# Nanobody changes at the surface of an IS200-like transposase domain protein

The starting design is a 123-residue nanobody that sits across strands and a helix of its target, a transposase IS200-like domain-containing protein from Bacillaceae. All structures and binding outcomes here are predicted, not measured.

Target sequence: MSWRDDYKNQNYRSRRVLQIVNDHGDEMEIETISIKDHWHVIITICQEKHPFSEYLAEGIDHKSEKAAARKALKKLYQKAYPNQ

Starting nanobody: QVQLVESGGGLAKPGGSLRLSCVATGTSIDDLSLGWYRQAPGKDRELVAEIFLYNVRVYADSVKGRFTISRDDAKNAVYLQMSDLKSEDTAVYYCNINDGLGPGSRGYDLDYWGQGTRVTVSS

Here is the predicted structure of the unmutated complex.
Amino acid sequence: MSWRDDYKNQNYRSRRVLQIVNDHGDEMEIETISIKDHWHVIITICQEKHPFSEYLAEGIDHKSEKAAARKALKKLYQKAYPNQ
Amino acid sequence: QVQLVESGGGLAKPGGSLRLSCVATGTSIDDLSLGWYRQAPGKDRELVAEIFLYNVRVYADSVKGRFTISRDDAKNAVYLQMSDLKSEDTAVYYCNINDGLGPGSRGYDLDYWGQGTRVTVSS
Repeated sequence: MSWRDDYKNQNYRSRRVLQIVNDHGDEMEIETISIKDHWHVIITICQEKHPFSEYLAEGIDHKSEKAAARKALKKLYQKAYPNQ
Repeated sequence: QVQLVESGGGLAKPGGSLRLSCVATGTSIDDLSLGWYRQAPGKDRELVAEIFLYNVRVYADSVKGRFTISRDDAKNAVYLQMSDLKSEDTAVYYCNINDGLGPGSRGYDLDYWGQGTRVTVSS
């Protein structure tokens, strides 16, 4: 069964969602999921200013929630704020 | 044993500036979430600023554009640059270091607080 099937069927050890507003003024949603043998982090940015874009990135790590989160954040910020 | 030493508080006039410093010993601040909180008399402690993974920064609405959080890993320190100070900024400011993923996601193994540094803004 794929991780998407496990997620849809709520077959995970833990799940939590954190919502913040970053220093760009954009809403971020950080979803952290422990599934079987890895951590899966999904992060969304909804920009509140022109161009009003939405961005999503994912990170996976077998040992560390923080490592998964760092990978997701890196990809997300490169998409949303490319000159930083 | 982990110790956090805050400094830089004191008296300021409205419109003035102060720079708070927090130096950690007994642990590296690398990969940790670092924050400043404040508590005014008779009020609950509130988040002022936090910097966490990939240098994502979060500020309280009341300080956006006036305060800047930063870190110096070589000095094992976190800073709060306060500008355009207002009387409502009067409080005791506390440094926090934790292993969580951001505000409200505090780590359970690492959650350290300083003793606080007083900031008073008055005419």

Residues are numbered sequentially along each chain, not by an antibody convention. The binder's CDR2 loop supplies most of the contact: Phe52 and Val58 lie against target strand residue Ile20, while Leu53, Tyr54 and Val56 gather around target helix residue Leu73. In CDR1, Asp31 forms a salt bridge with target Arg70. In CDR3, Leu101 rests on the helix and Ser105 hydrogen-bonds to target Arg16. Each step makes changes to the template, meaning the best binder so far.

1. Is the interaction likely to be reinforced by leucine in place of Val56, proline in place of Arg106 and serine in place of Gly107? Yes, likely greatly reinforced, and this variant becomes the template. Val56 touches target Leu73 and Tyr77, whereas the longer Leu56 spans target Ile20, Asn22, Met28 and Leu73. In CDR3, Pro106 settles on target Trp39, where arginine has no stable partner, and Ser107 grazes the same ring. Target Arg16 trades its bond with binder Ser105 for backbone hydrogen bonds with Leu101 and Pro103. Better nonpolar packing plausibly explains the gain, though no single change can be credited.

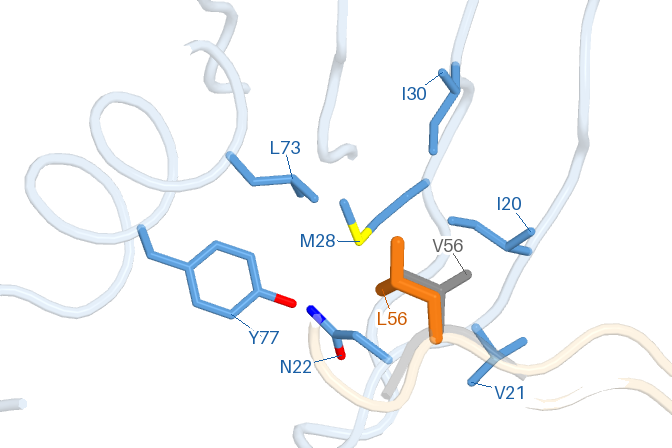
Leucine (orange) in place of Val56 (gray, old binder overlaid on the new pose), with target residues including Ile20, Met28 and Leu73 in blue. Throughout, dashed lines are the polar contacts of just the one model drawn; the text counts only contacts that most of the models share.

2. How is affinity affected by isoleucine in place of Phe52, histidine in place of Leu53 and serine in place of Gly104? Predicted affinity falls sharply. In the template, Phe52 meets target Ile20, Leu53 lies on target Ala69, Arg70 and Leu73, and Gly104 skims target Arg16. The variant cannot be placed reliably, so a mismatch between polar histidine and that largely nonpolar helix patch is only a possibility.

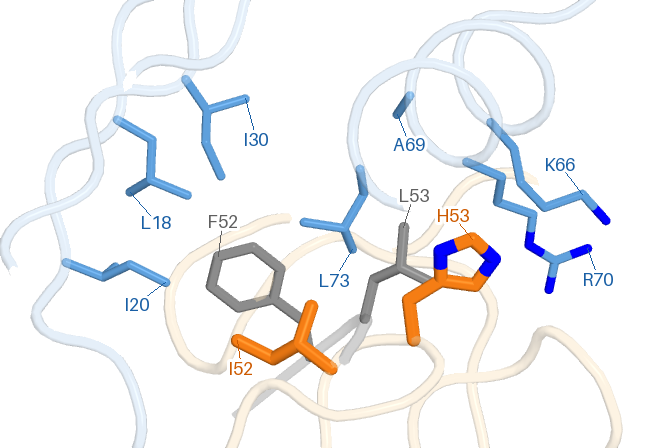
Histidine in place of Leu53 and isoleucine in place of Phe52, with target Ile20, Ala69 and Leu73.

3. How does a variant with alanine in place of Pro103 and asparagine in place of Ser107 fare against the template? It is predicted to fare about equally, so the template stays. Ala103 keeps the backbone bond to target Arg16 and touches target Leu18, while Asn107 rests on target Trp39 and hydrogen-bonds to target Glu65. Losses may offset these gains: binder Phe52 and Val58 leave target Ile20, and binder Leu101 loses its bond to target Arg16.

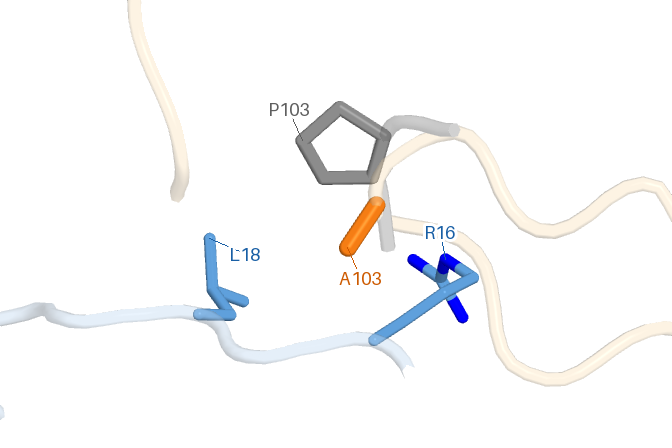
Alanine in place of Pro103, with target Arg16 and Leu18.

4. True or false: tryptophan in place of Tyr54 with phenylalanine in place of Leu56 strengthens binding? False; predicted binding gets much weaker. The template's Tyr54 covers target Leu73 and Tyr77, and its Leu56 fits between strand and helix. Larger rings may crowd this area, but no dependable pose emerges to show it.

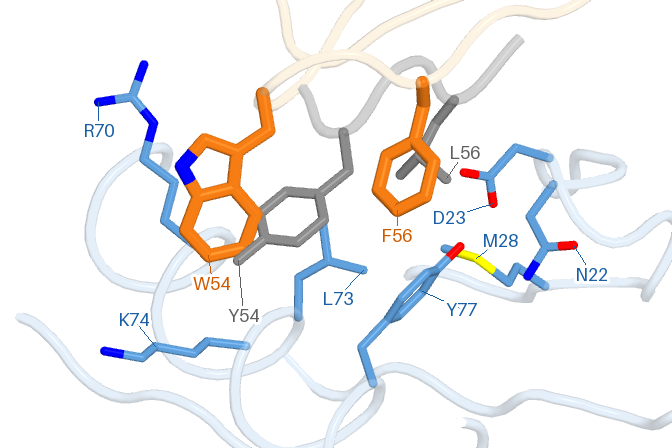
Phenylalanine in place of Leu56 and tryptophan in place of Tyr54, with target Met28, Leu73 and Tyr77.

5. Does it hurt binding to put leucine in place of Phe52, tyrosine in place of Arg57 and glycine in place of Ser105? Yes, binding is expected to suffer badly. In the template, Arg57 pairs its backbone with target Val21 and its charge with target Asp23, while Ser105 hydrogen-bonds to target Glu65. The variant's placement is uncertain, but tyrosine lacks that charge, glycine lacks the hydroxyl, and leucine offers target Ile20 no ring.

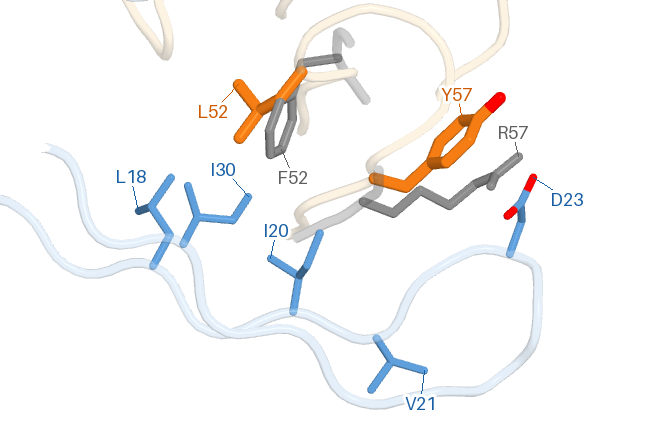
Tyrosine in place of Arg57 and leucine in place of Phe52, with target Ile20, Val21 and Asp23.

6. Are tyrosine in place of Phe52, glutamate in place of Gly102 and isoleucine in place of Pro106 likely to reinforce the interaction? No, they likely undermine it severely. The binder shifts, and Tyr52 leaves target Ile20 to brush target Lys66 and Leu73. Glu102 finds no lasting partner, and Ile106 loses proline's contact with target Trp39. The added hydroxyl at position 52 may suit the nonpolar strand surface poorly, though any of the changes could contribute.

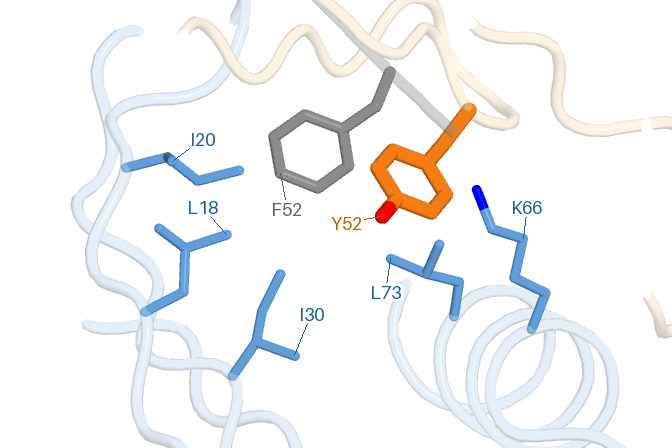
Tyrosine in place of Phe52, with target Ile20, Lys66 and Leu73.

7. What happens to affinity with threonine in place of Asp31 and glutamine in place of Ser105? Computed affinity drops steeply. Thr31 retains the backbone bond to target Lys66 but, being neutral, gives up the salt bridge with target Arg70. Position 105 switches its hydrogen bond from target Glu65 to Arg16, and binder Tyr54 lifts off the helix. Both the lost charge pair and the lost packing may matter.

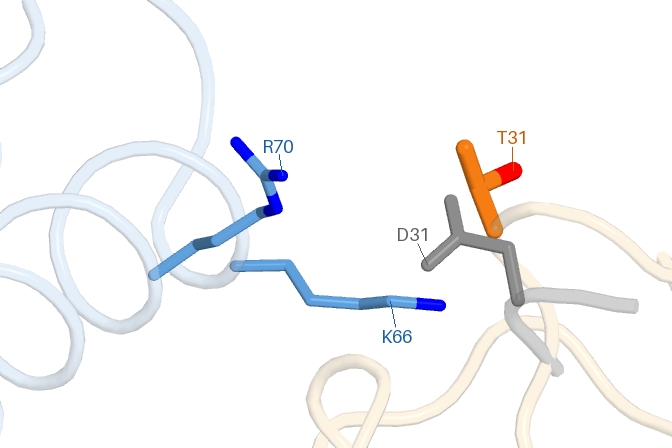
Threonine in place of Asp31, with target Lys66 and Arg70.

8. How does the binder fare with isoleucine in place of Leu56, arginine in place of Gly102 and lysine in place of Ser105? It is predicted to fare far worse. Ile56 keeps most of leucine's partners, exchanging target Asn22 for Tyr77, but neither new positive side chain holds a contact. The pose moves, and binder Asp31 loses its salt bridge while Phe52 leaves target Ile20. Repulsion near target Arg16 is one possible cause.

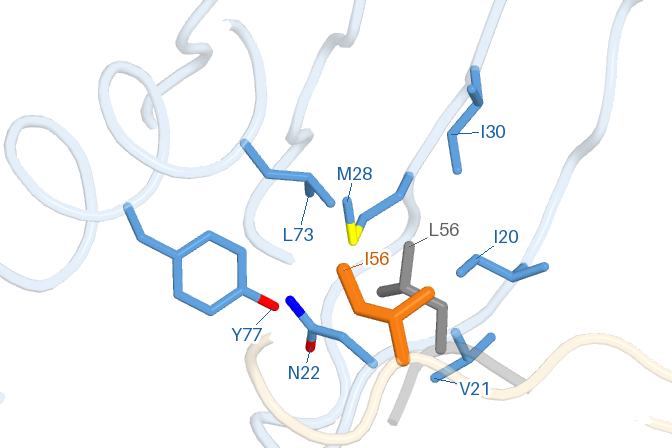
Isoleucine in place of Leu56, with target Ile20, Met28, Leu73 and Tyr77.

9. True or false: leucine in place of Gly102 with threonine in place of Ser107 strengthens binding? False; modelled binding gets weaker. Leu102 gains packing against target Leu18, but Thr107 loses serine's faint touch on target Trp39. Binder Leu101 also releases target Arg16, and binder Phe52 releases target Ile20. Glycine's backbone freedom may be worth more to this loop than an added contact.

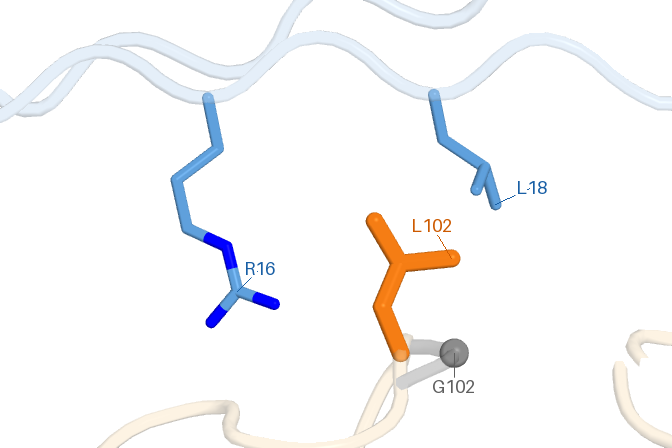
Leucine in place of Gly102, with target Arg16 and Leu18.

10. Is binding hurt by phenylalanine in place of Leu53, tyrosine in place of Leu56 and alanine in place of Asp99? Yes, predicted binding suffers greatly, and no trustworthy pose results. Both template leucines press against target Leu73, whereas Asp99 only skims target Lys66. As in step 4, rigid rings may fit poorly where leucine sits well.

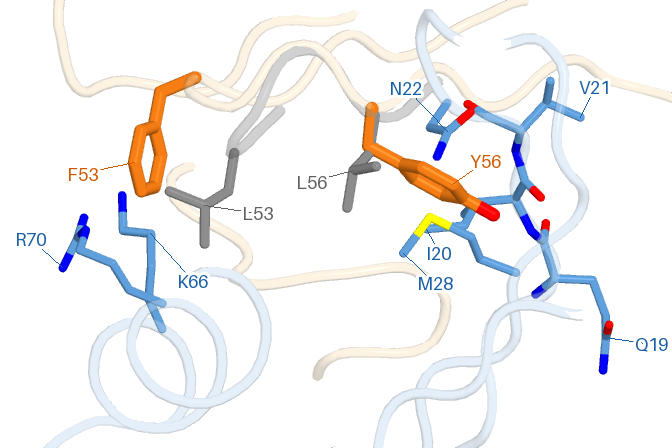
Tyrosine in place of Leu56 and phenylalanine in place of Leu53, overlaid on the template's pose, with target Ile20, Met28 and Arg70.

11. Is the interaction likely to be reinforced by glutamate in place of Tyr54, tyrosine in place of Val58 and arginine in place of Tyr108? No, likely left about as it is, and the template stays. None of the new residues holds a steady contact, so position 54 gives up target Leu73 and Tyr77, and position 58 gives up target Ile20. Binder Arg57 loses its salt bridge and Pro106 its packing, while Phe52 gains target Ile30. The contacts do not explain the even result.

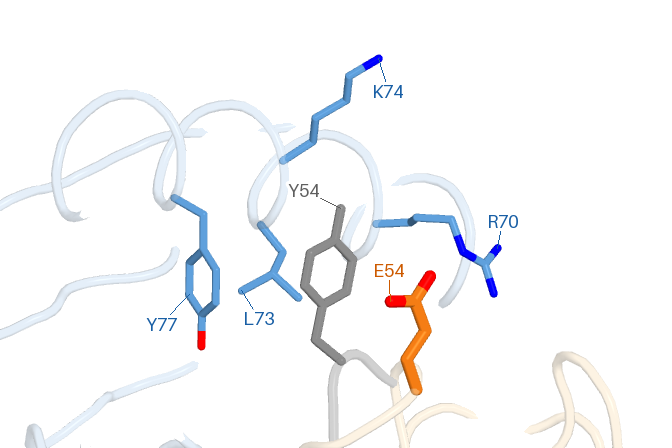
Glutamate in place of Tyr54, with target Leu73, Lys74 and Tyr77.

12. What is the effect on affinity of isoleucine in place of Leu32, tyrosine in place of Phe52 and threonine in place of Pro103? Predicted affinity decreases greatly. In a shifted pose, Ile32 of CDR1 only grazes the helix, Tyr52 loses target Ile20, and Thr103 loses the backbone bond to target Arg16. Binder Asp31 also gives up its bonds to the helix. The echo of step 6 casts suspicion on Tyr52 without isolating it.

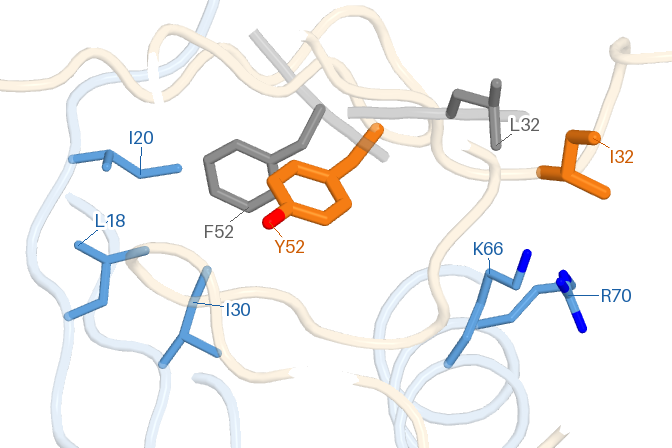
Tyrosine in place of Phe52 and isoleucine in place of Leu32, with target Ile20, Lys66 and Arg70.

13. How does a variant with tryptophan in place of Phe52, aspartate in place of Asn55 and phenylalanine in place of Asp99 compare with the template? It fares far worse in prediction, with no settled placement. The template's Asn55 hydrogen-bonds to target Asp23, so aspartate could bring like charges together. Extra bulk near target Ile20 and Lys66 may also interfere.

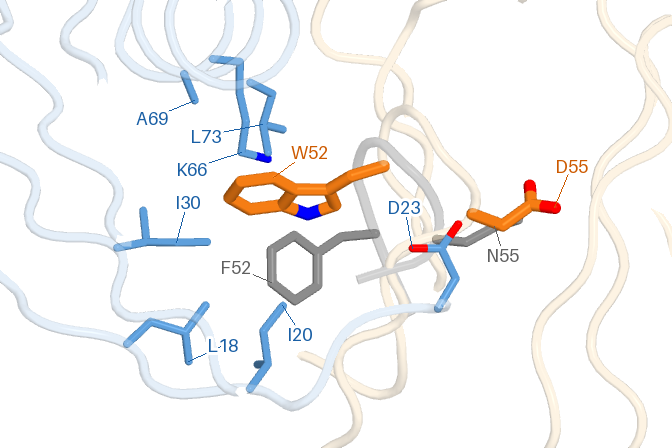
Tryptophan in place of Phe52 and aspartate in place of Asn55, with target Ile20, Asp23 and Ile30.

14. True or false: leucine in place of Arg57 with histidine in place of Pro106 strengthens binding? False; binding is expected to be far weaker. Leu57 makes only glancing contact, losing both the backbone pairing with target Val21 and the salt bridge with target Asp23. His106 does not stay on target Trp39. Loosening CDR2 and CDR3 together probably accounts for the drop.

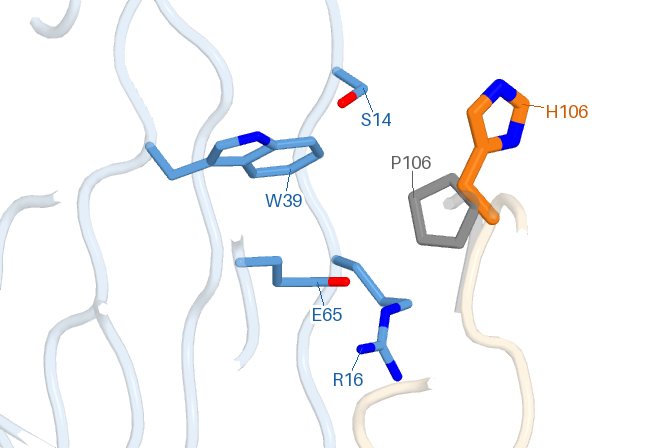
Histidine in place of Pro106, with target Arg16, Trp39 and Glu65.

15. Does it hurt binding to put tyrosine in place of Val58 and arginine in place of Tyr108? No, it is predicted to help, and this variant becomes the template. Tyr58 lies on target Ile20 as valine does, binder Phe52 gains target Ile30, and position 108 still has no stable partner. Fuller coverage of the nonpolar strand surface may explain the gain, though the two changes are not separated. Step 11 differs only by its Glu54, so that glutamate apparently cancels the benefit.

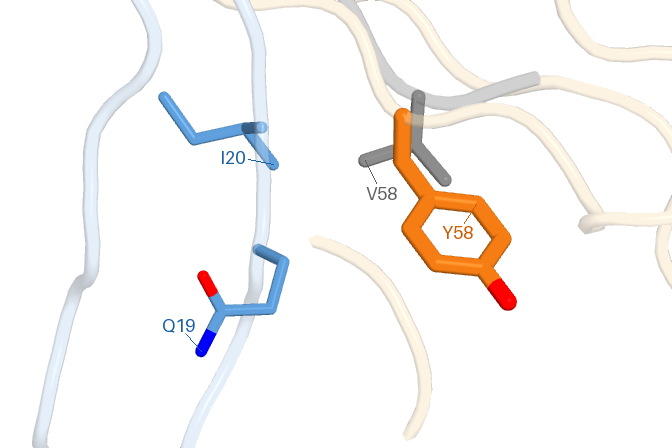
Tyrosine in place of Val58, with target Gln19 and Ile20.

16. Are tryptophan in place of Leu56 and tyrosine in place of Asp99 likely to reinforce the interaction? No, they likely undermine it heavily. In the template, Leu56 nestles among target Ile20, Asn22, Met28 and Leu73, and Asp99 has a backbone hydrogen bond with target Lys66. The variant has no reliable pose, like the others with a ring at position 56, which suggests limited room there.

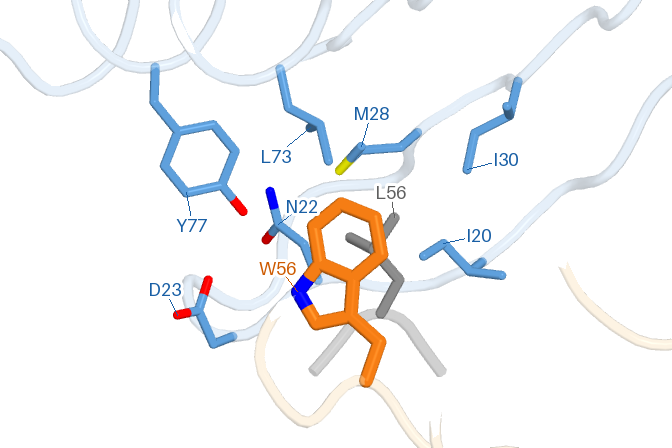
Tryptophan in place of Leu56, with target Ile20, Asn22, Met28 and Leu73.

17. How does affinity respond to methionine in place of Asn55, lysine in place of Leu101 and lysine in place of Pro103? Computed affinity falls a long way, and the pose is unresolved. Methionine cannot reproduce asparagine's hydrogen bond to target Asp23. The template's Leu101 and Pro103 rest on target Ala69 and Leu18 respectively, and both bond to target Arg16, whose positive charge may repel the lysines.

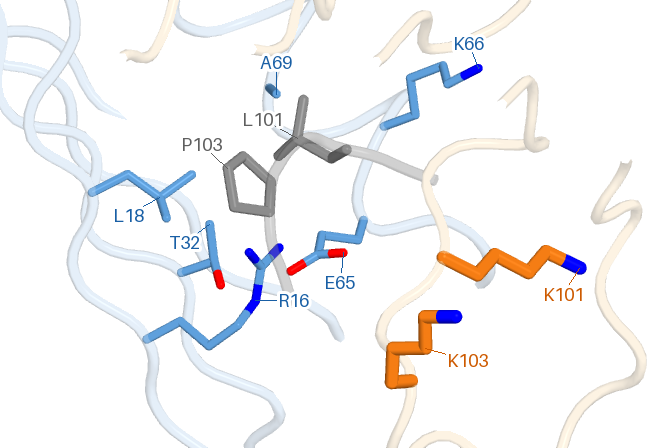
Lysines in place of Leu101 and Pro103, overlaid on the template's pose, with target Arg16, Leu18 and Ala69.

The best design is that of step 15, which carries Leu56, Tyr58, Pro106, Ser107 and Arg108 and is predicted to bind far better than the start.

Final nanobody: QVQLVESGGGLAKPGGSLRLSCVATGTSIDDLSLGWYRQAPGKDRELVAEIFLYNLRYYADSVKGRFTISRDDAKNAVYLQMSDLKSEDTAVYYCNINDGLGPGSPSRDLDYWGQGTRVTVSS

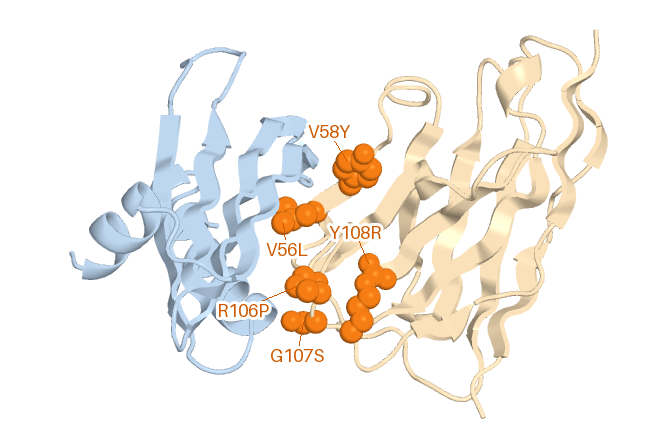
The whole final complex, with the target pale blue, the binder pale orange and side chains that differ from the start as orange spheres.

The predictions favor a binder whose CDR2 covers the target's nonpolar surface around Ile20, Met28, Ile30 and Leu73, using leucines at 53 and 56, phenylalanine at 52, and tyrosines at 54 and 58. At the polar rim, they favor neutral Asn55 and positive Arg57 facing target Asp23, with Asp31 beside target Lys66. In CDR3, they favor nonpolar Leu101 and Pro103 around a flexible Gly102 near target Arg16, a small hydroxyl side chain at 105 for target Glu65, and Pro106 against target Trp39.

Because changes come in groups, most single-position lessons are inferences. With that caution, the predictions argue against rings at binder position 56, replacing Phe52 or Arg57, acidic residues at 54 or 55, and charged residues at 101 to 103.